# Nanobody variants against TusA

The starting design is a 119-residue nanobody that sits against the strands of tRNA 2-thiouridine synthesizing protein A (TusA) from Nitrososphaerota, mainly through its CDR2 and CDR3 loops. All structures and changes in binding described here are computed from modelled interfaces, not measured.

Target sequence: MNFFLKIDQSLDVKGLVCPIPVLKTKQFISKMESGQVLEISATDPASKEDIPAWANRVGHEIIEVKEEDNHLKFILRKK

Starting nanobody: QLQLVESGGGLVQPGGSLRLSCEASGFTVSSSAMRWYRQAPGKQRELVAFITSAGYIPYADSVKGRFTISRDNAKNTVYLQMNSLRPEDTAIYYCAKLSIESRILEIYWGKGTPVTVSS

Modelled complex:
Amino acid sequence: MNFFLKIDQSLDVKGLVCPIPVLKTKQFISKMESGQVLEISATDPASKEDIPAWANRVGHEIIEVKEEDNHLKFILRKK
Amino acid sequence: QLQLVESGGGLVQPGGSLRLSCEASGFTVSSSAMRWYRQAPGKQRELVAFITSAGYIPYADSVKGRFTISRDNAKNTVYLQMNSLRPEDTAIYYCAKLSIESRILEIYWGKGTPVTVSS
Repeated sequence: MNFFLKIDQSLDVKGLVCPIPVLKTKQFISKMESGQVLEISATDPASKEDIPAWANRVGHEIIEVKEEDNHLKFILRKK
Repeated sequence: QLQLVESGGGLVQPGGSLRLSCEASGFTVSSSAMRWYRQAPGKQRELVAFITSAGYIPYADSVKGRFTISRDNAKNTVYLQMNSLRPEDTAIYYCAKLSIESRILEIYWGKGTPVTVSS
């Protein structure tokens, strides 16, 4: 059984520092429809813990957390 | 060629423990999002636990505190330690790799290993 999801929206918060990446993610995802998938790119190391913690608290699905060469990538699905 | 081979399933009494193994070839588990799913008879396949590429580890509520996912990078293997097993944990357990390519998320499945929890 193959599982397919497309990334619907992308948010670039590279270069921004705590708390801005979480705040912008919260603002951006609030405008999305339930079930849509958001890709987030961040560079602040605090985001590695902050974005998943926020997503878990509000109930968004965390699909992936990945470290790329020079930034963090998060894939979330809006509840 | 990607391949996932699960092992370690079997028959166990309630309260018992099993450790499932998932040996991977064709890719490196240390940099991959790896997942465990299970499918009980007559039910849809459900996500049980996973470890993201960056090492974040979420669990399904039904298994928190009882199951632990881990990986051994030297053996290119992912484990699921299952403790305090209950009859409702009876299922075929599947190892899976999440892949993201051209903005599409795809899951590659193992063959599955059956687990039966029964008196």

Numbering is sequential along each chain and follows no antibody scheme. In CDR2, Thr52, Ser53 and Ala54 lie along target Glu64 to Lys66, while Tyr56 reaches a helix at target Pro52 and Asn56. CDR3 follows the target's N-terminal stretch, with Arg103 and Leu105 pairing backbone to backbone with target Ile7 and Leu5. Arg35 in CDR1 hydrogen-bonds to the backbone of target Ile63.

Each trial mutates the parent, meaning the best design so far. Residues belong to the nanobody unless marked as the target's.

Trial 1. R35I/Y56V is predicted to bind worse than the parent. Arg35 bonds to the target backbone, and Tyr56 rests on target Pro52, Ile62 and Val65 while bonding to Asn56. Both replacements are shorter and lack hydrogen-bonding groups. The variant has no reliable pose, and either loss could be responsible.

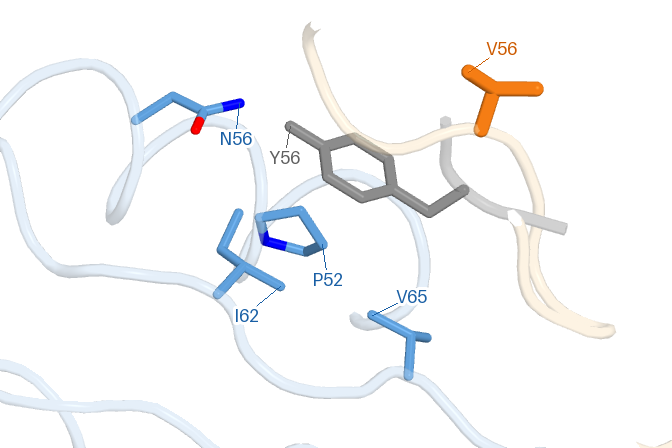
Y56V laid onto the parent's pose, with the old side chain in gray, the new one in orange, and target Pro52, Asn56, Ile62 and Val65 in blue. These views use one predicted model apiece and draw its polar contacts as dashes; the discussion ignores those that don't recur across predictions.

Trial 2. With T52L, predicted binding is worse. Thr52 fits against target Glu64 and Val65 and hydrogen-bonds to the Val65 backbone. The variant cannot be placed with confidence, but leucine is larger and has no hydroxyl, which probably suits this close approach to a strand poorly.

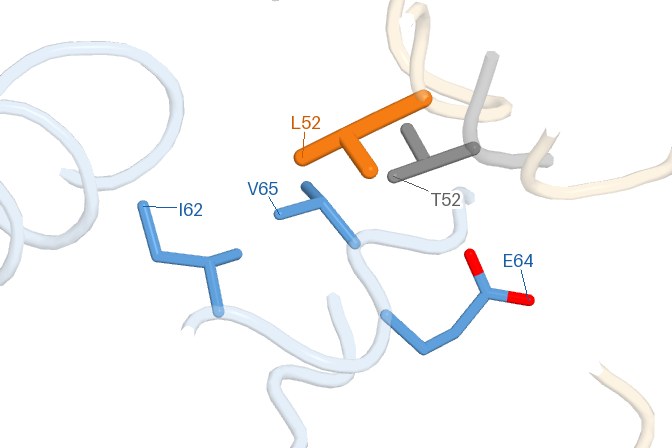
T52L beside target Ile62, Glu64 and Val65.

Trial 3. The pair R35F/E106F is also predicted to bind worse. Phenylalanine cannot reproduce the bond from Arg35 to target Ile63, while the second mutation replaces a CDR3 glutamate lying against target Phe4. Without a dependable pose, the effects of the two rings cannot be told apart.

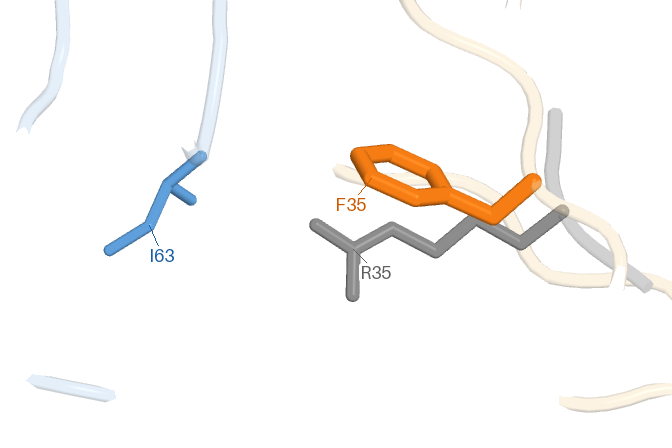
R35F next to target Ile63.

Trial 4. A54D/I104S gives a variant expected to bind worse. Ala54 pairs its backbone with target Val65 and nestles against Val65 and Lys66, and Ile104 in CDR3 touches target Phe4. No clear pose emerges. Placing a charge at a close contact could be costly, as could trading a hydrophobic side chain for a small polar one.

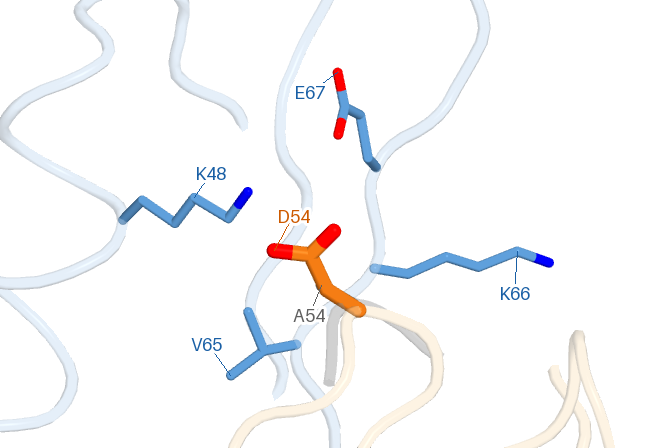
A54D among target Lys48, Val65, Lys66 and Glu67.

Trial 5. S102G/I107V, both in CDR3, is predicted to bind better and becomes the parent. Ser102 has no lasting target contact, whereas Gly102 grazes target Ile7. At 107, packing against target Phe3 gives way to a backbone hydrogen bond with it. Arg103 loses its salt bridge to target Glu39. Glycine's flexibility may help the loop settle, though neither mutation is tested alone.

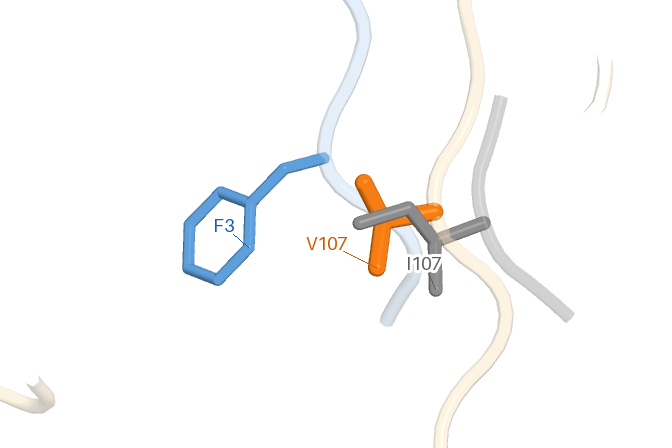
I107V against target Phe3.

Trial 6. On the new parent, T52F is predicted to bind far worse. As with leucine, the hydroxyl that bonds to the backbone of target Val65 disappears, and the pose is uncertain. A bulky ring is probably harder still to accommodate beside target Glu64 and Val65.

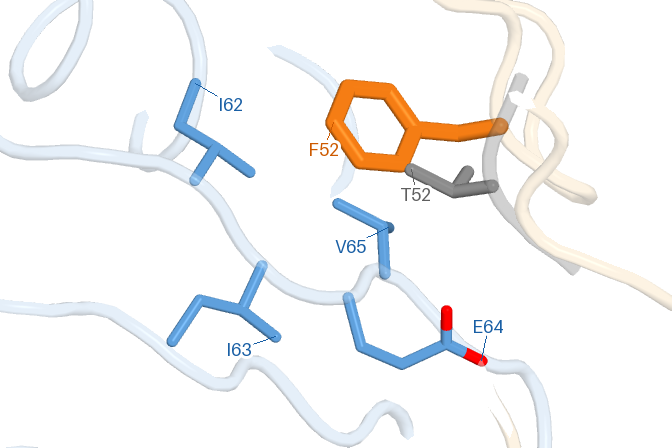
T52F with target Ile62, Ile63, Glu64 and Val65.

Trial 7. Combining S53Q/R103F makes predicted binding far worse. Ser53 hydrogen-bonds to target Glu64 through both side chain and backbone, and pairs with target Val65. Arg103 bonds to the backbone of target Ile7 and to target Ser10. The variant finds no convincing pose, plausibly because polar contacts in both loops are disturbed at once.

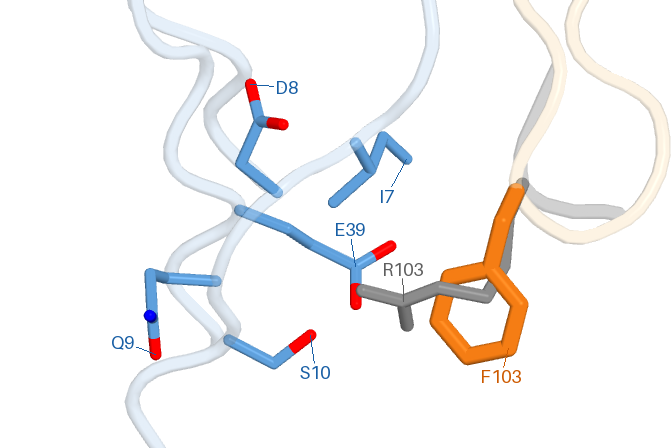
R103F near target Ile7, Asp8, Gln9, Ser10 and Glu39.

Trial 8. S53Y alone is predicted to bind far worse. Serine holds its hydroxyl close to the main chain, bonding to target Glu64 while fitting against target Lys66. Tyrosine carries its hydroxyl beyond a large ring. Although its placement is unresolved, the result suggests that short reach matters here.

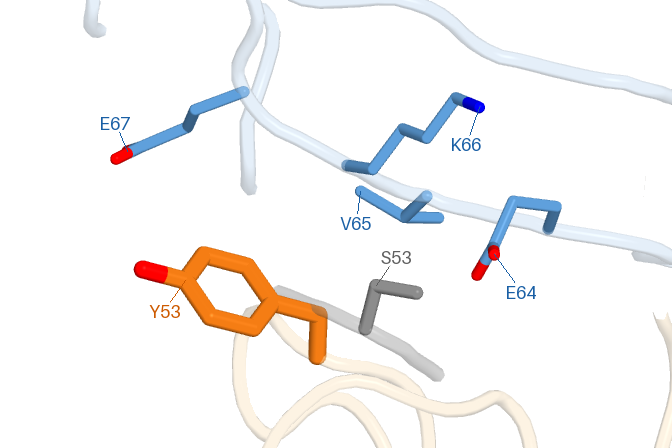
S53Y alongside target Glu64, Val65, Lys66 and Glu67.

Trial 9. The A54S variant is expected to bind worse. It adds only a hydroxyl to the methyl group that sits against target Val65 and Lys66, yet no trustworthy pose results. A preference for a small nonpolar side chain would fit both this result and the aspartate variant in trial 4.

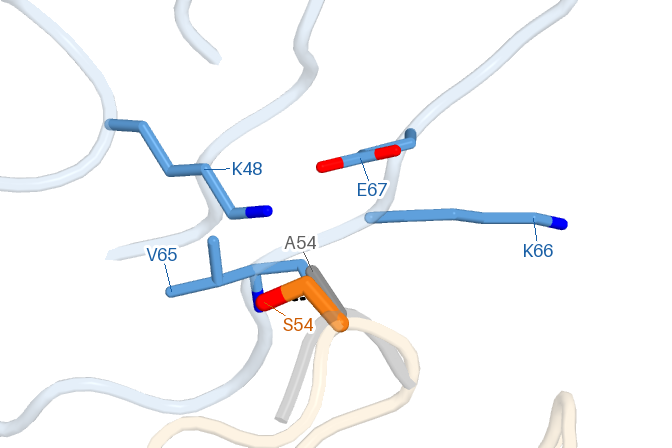
A54S with target Lys48, Val65, Lys66 and Glu67.

Trial 10. E106Y is predicted to bind far better and is carried forward. In the parent, Glu106 lies against target Asn2 and Phe4, whereas Tyr106 spreads across target Met1, Asn2 and Phe3. An aromatic ring likely suits this largely hydrophobic stretch better than a carboxylate does. The surroundings shift too: Arg35 and Leu98 now meet target Phe4 as Ile104 leaves it, Tyr56 regains its bond to target Asn56, and Val107 loses its backbone bond to target Phe3.

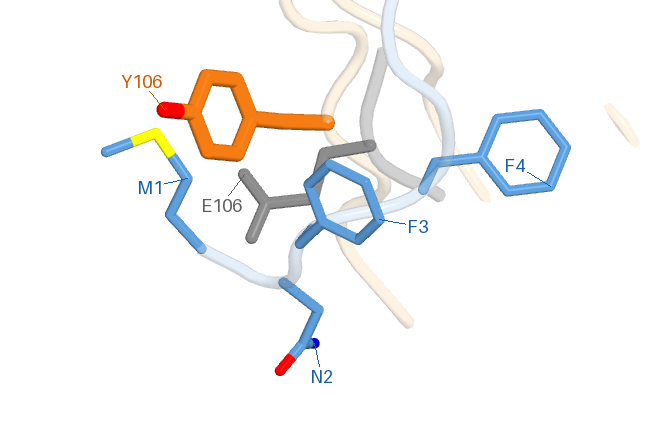
E106Y beside target Met1, Asn2, Phe3 and Phe4.

Trial 11. With Y56T/E101W, the design is predicted to bind far worse. Thr56 only brushes target Val65, giving up tyrosine's packing on target Pro52 and Ile62 and its bond to Asn56. In CDR3, Glu101 scarcely reaches target Met1, and Trp101 makes no stable contact. New packing by Pro58 on target Ile62 and Leu105 on target Ile75 does not compensate. The lost tyrosine is the likelier cause, though it is not isolated.

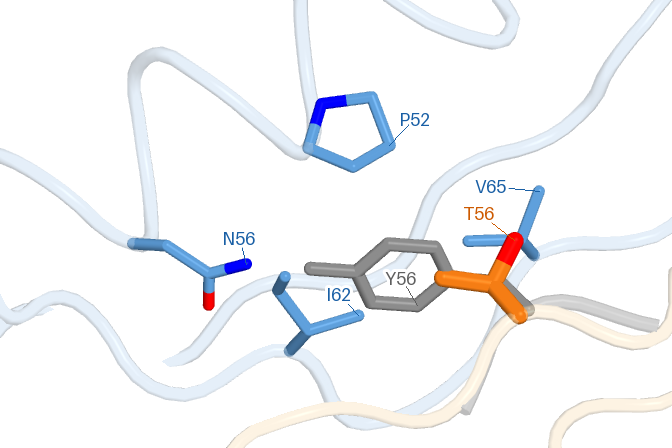
Y56T facing target Pro52, Asn56, Ile62 and Val65.

Trial 12. Y106Q leaves predicted binding far worse. Where tyrosine packs along target Met1 to Phe3, glutamine merely skims target Asn2, Phe3 and Phe4. Val107 also stops packing on target Asn2, although Leu105 picks up target Ile63. Since glutamine is neutral, tyrosine's advantage probably comes from its ring more than from removing glutamate's charge.

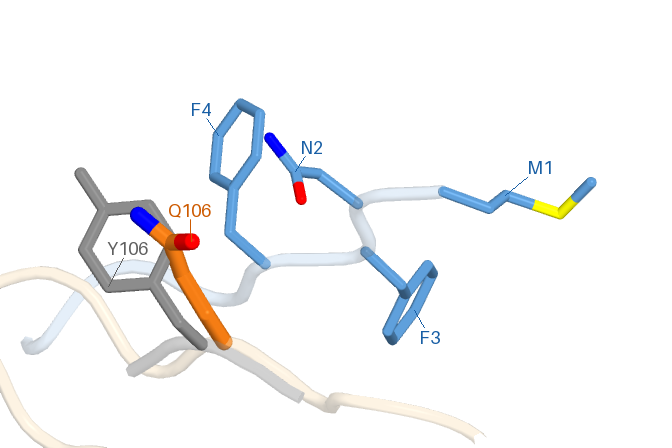
Y106Q with target Met1, Asn2, Phe3 and Phe4.

Trial 13. The CDR1 pair A33T/R35Y is predicted to bind far worse. Ala33 makes marginal contact with target Glu64, and Arg35 in this parent leans on target Phe4. The variant has no reliable pose to explain the drop. Every replacement of Arg35 fares poorly, but each comes with a second mutation.

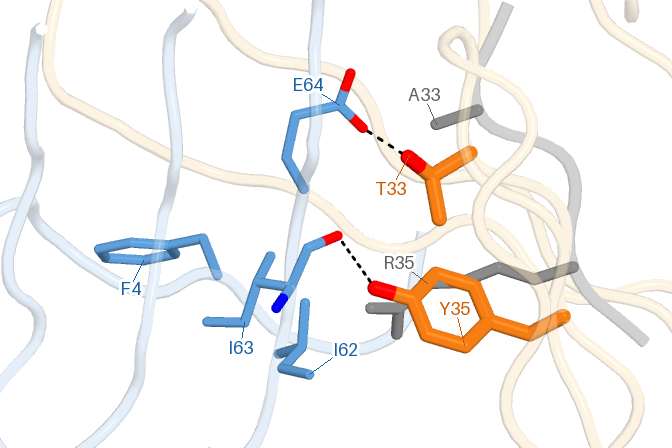
A33T and R35Y near target Phe4, Ile62, Ile63 and Glu64.

Trial 14. For A54S/R103G, modelled binding is far worse, and the pose is uncertain. Serine again replaces the alanine beside target Val65 and Lys66, while glycine removes the side chain that bonds to target Ile7 and Ser10. A54S alone costs less on an earlier parent, so losing Arg103 probably adds to the damage.

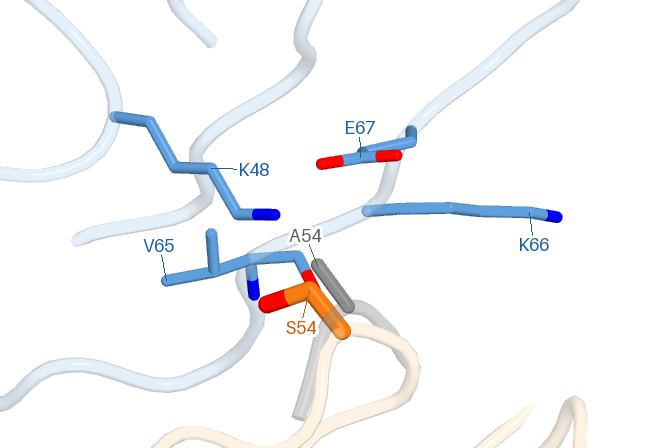
A54S amid target Lys48, Val65, Lys66 and Glu67.

Trial 15. T52L/Y108L is predicted to bind worse. Leu52 still touches target Glu64 and Val65 but lacks threonine's hydrogen bond, and Leu108 in CDR3 keeps tyrosine's contact with target Met1. Ala54 loses its packing on target Lys66, and Tyr56 on target Val65, while Arg103 gains a bond to the backbone of target Asp8. Together with trial 2, this points to Leu52 unsettling CDR2.

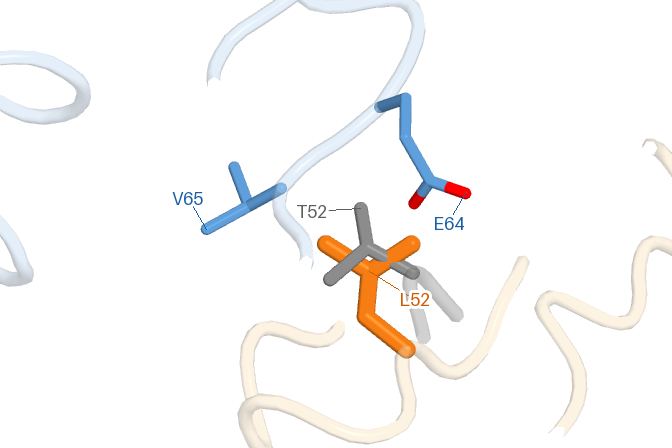
T52L against target Glu64 and Val65.

Trial 16. P58K/V107I is predicted to bind better and is kept. In CDR2, Pro58 hardly reaches target Ile62, whereas the longer, polar Lys58 hydrogen-bonds to target Asn56 on the helix. Ile107, the starting residue, keeps valine's backbone bond with target Asn2 and its packing on Asn2 and Phe4. The lysine's bond is a plausible source of the gain, but isoleucine's extra bulk may contribute.

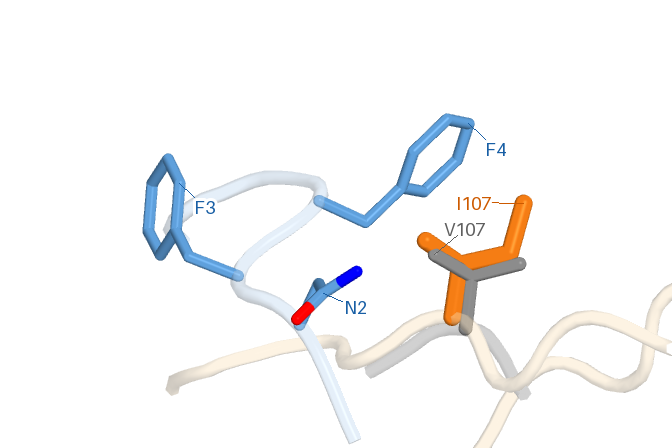
V107I beside target Asn2, Phe3 and Phe4.

The best design overall is the product of trial 16. It differs from the start by P58K/S102G/E106Y, is predicted to bind far better than the start, and has a confidently modelled interface.

Final nanobody: QLQLVESGGGLVQPGGSLRLSCEASGFTVSSSAMRWYRQAPGKQRELVAFITSAGYIKYADSVKGRFTISRDNAKNTVYLQMNSLRPEDTAIYYCAKLSIEGRILYIYWGKGTPVTVSS

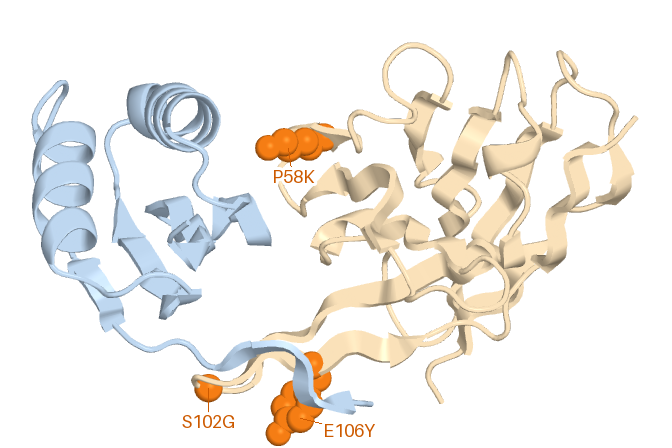
The whole final complex, with the target in pale blue, the nanobody in pale orange and the side chains that differ from the start as orange spheres.

The predictions favor a binder that makes backbone hydrogen bonds with two stretches of TusA. Along target Glu64 to Lys66, they favor small side chains: threonine at 52 and serine at 53 for short-range hydrogen bonds, and nonpolar alanine at 54. Toward the helix, they favor an aromatic ring at 56 over target Pro52, Ile62 and Val65, and probably a long hydrogen-bond donor at 58 to reach target Asn56.

Along the target's N-terminal stretch, the clearest preference is tyrosine at 106, covering target Met1 to Phe3. Hydrophobic Ile104, Leu105 and Ile107 flank it, Arg103 bonds to target Ile7 and Ser10, and Arg35 and Leu98 rest on target Phe4. Glycine at 102 may help the loop fit.

The predictions argue against bulk at 52 or 53, polarity at 54, and glutamate or glutamine at 106. They also disfavor replacing Arg35, Tyr56 or Arg103, though that evidence comes only from paired mutations.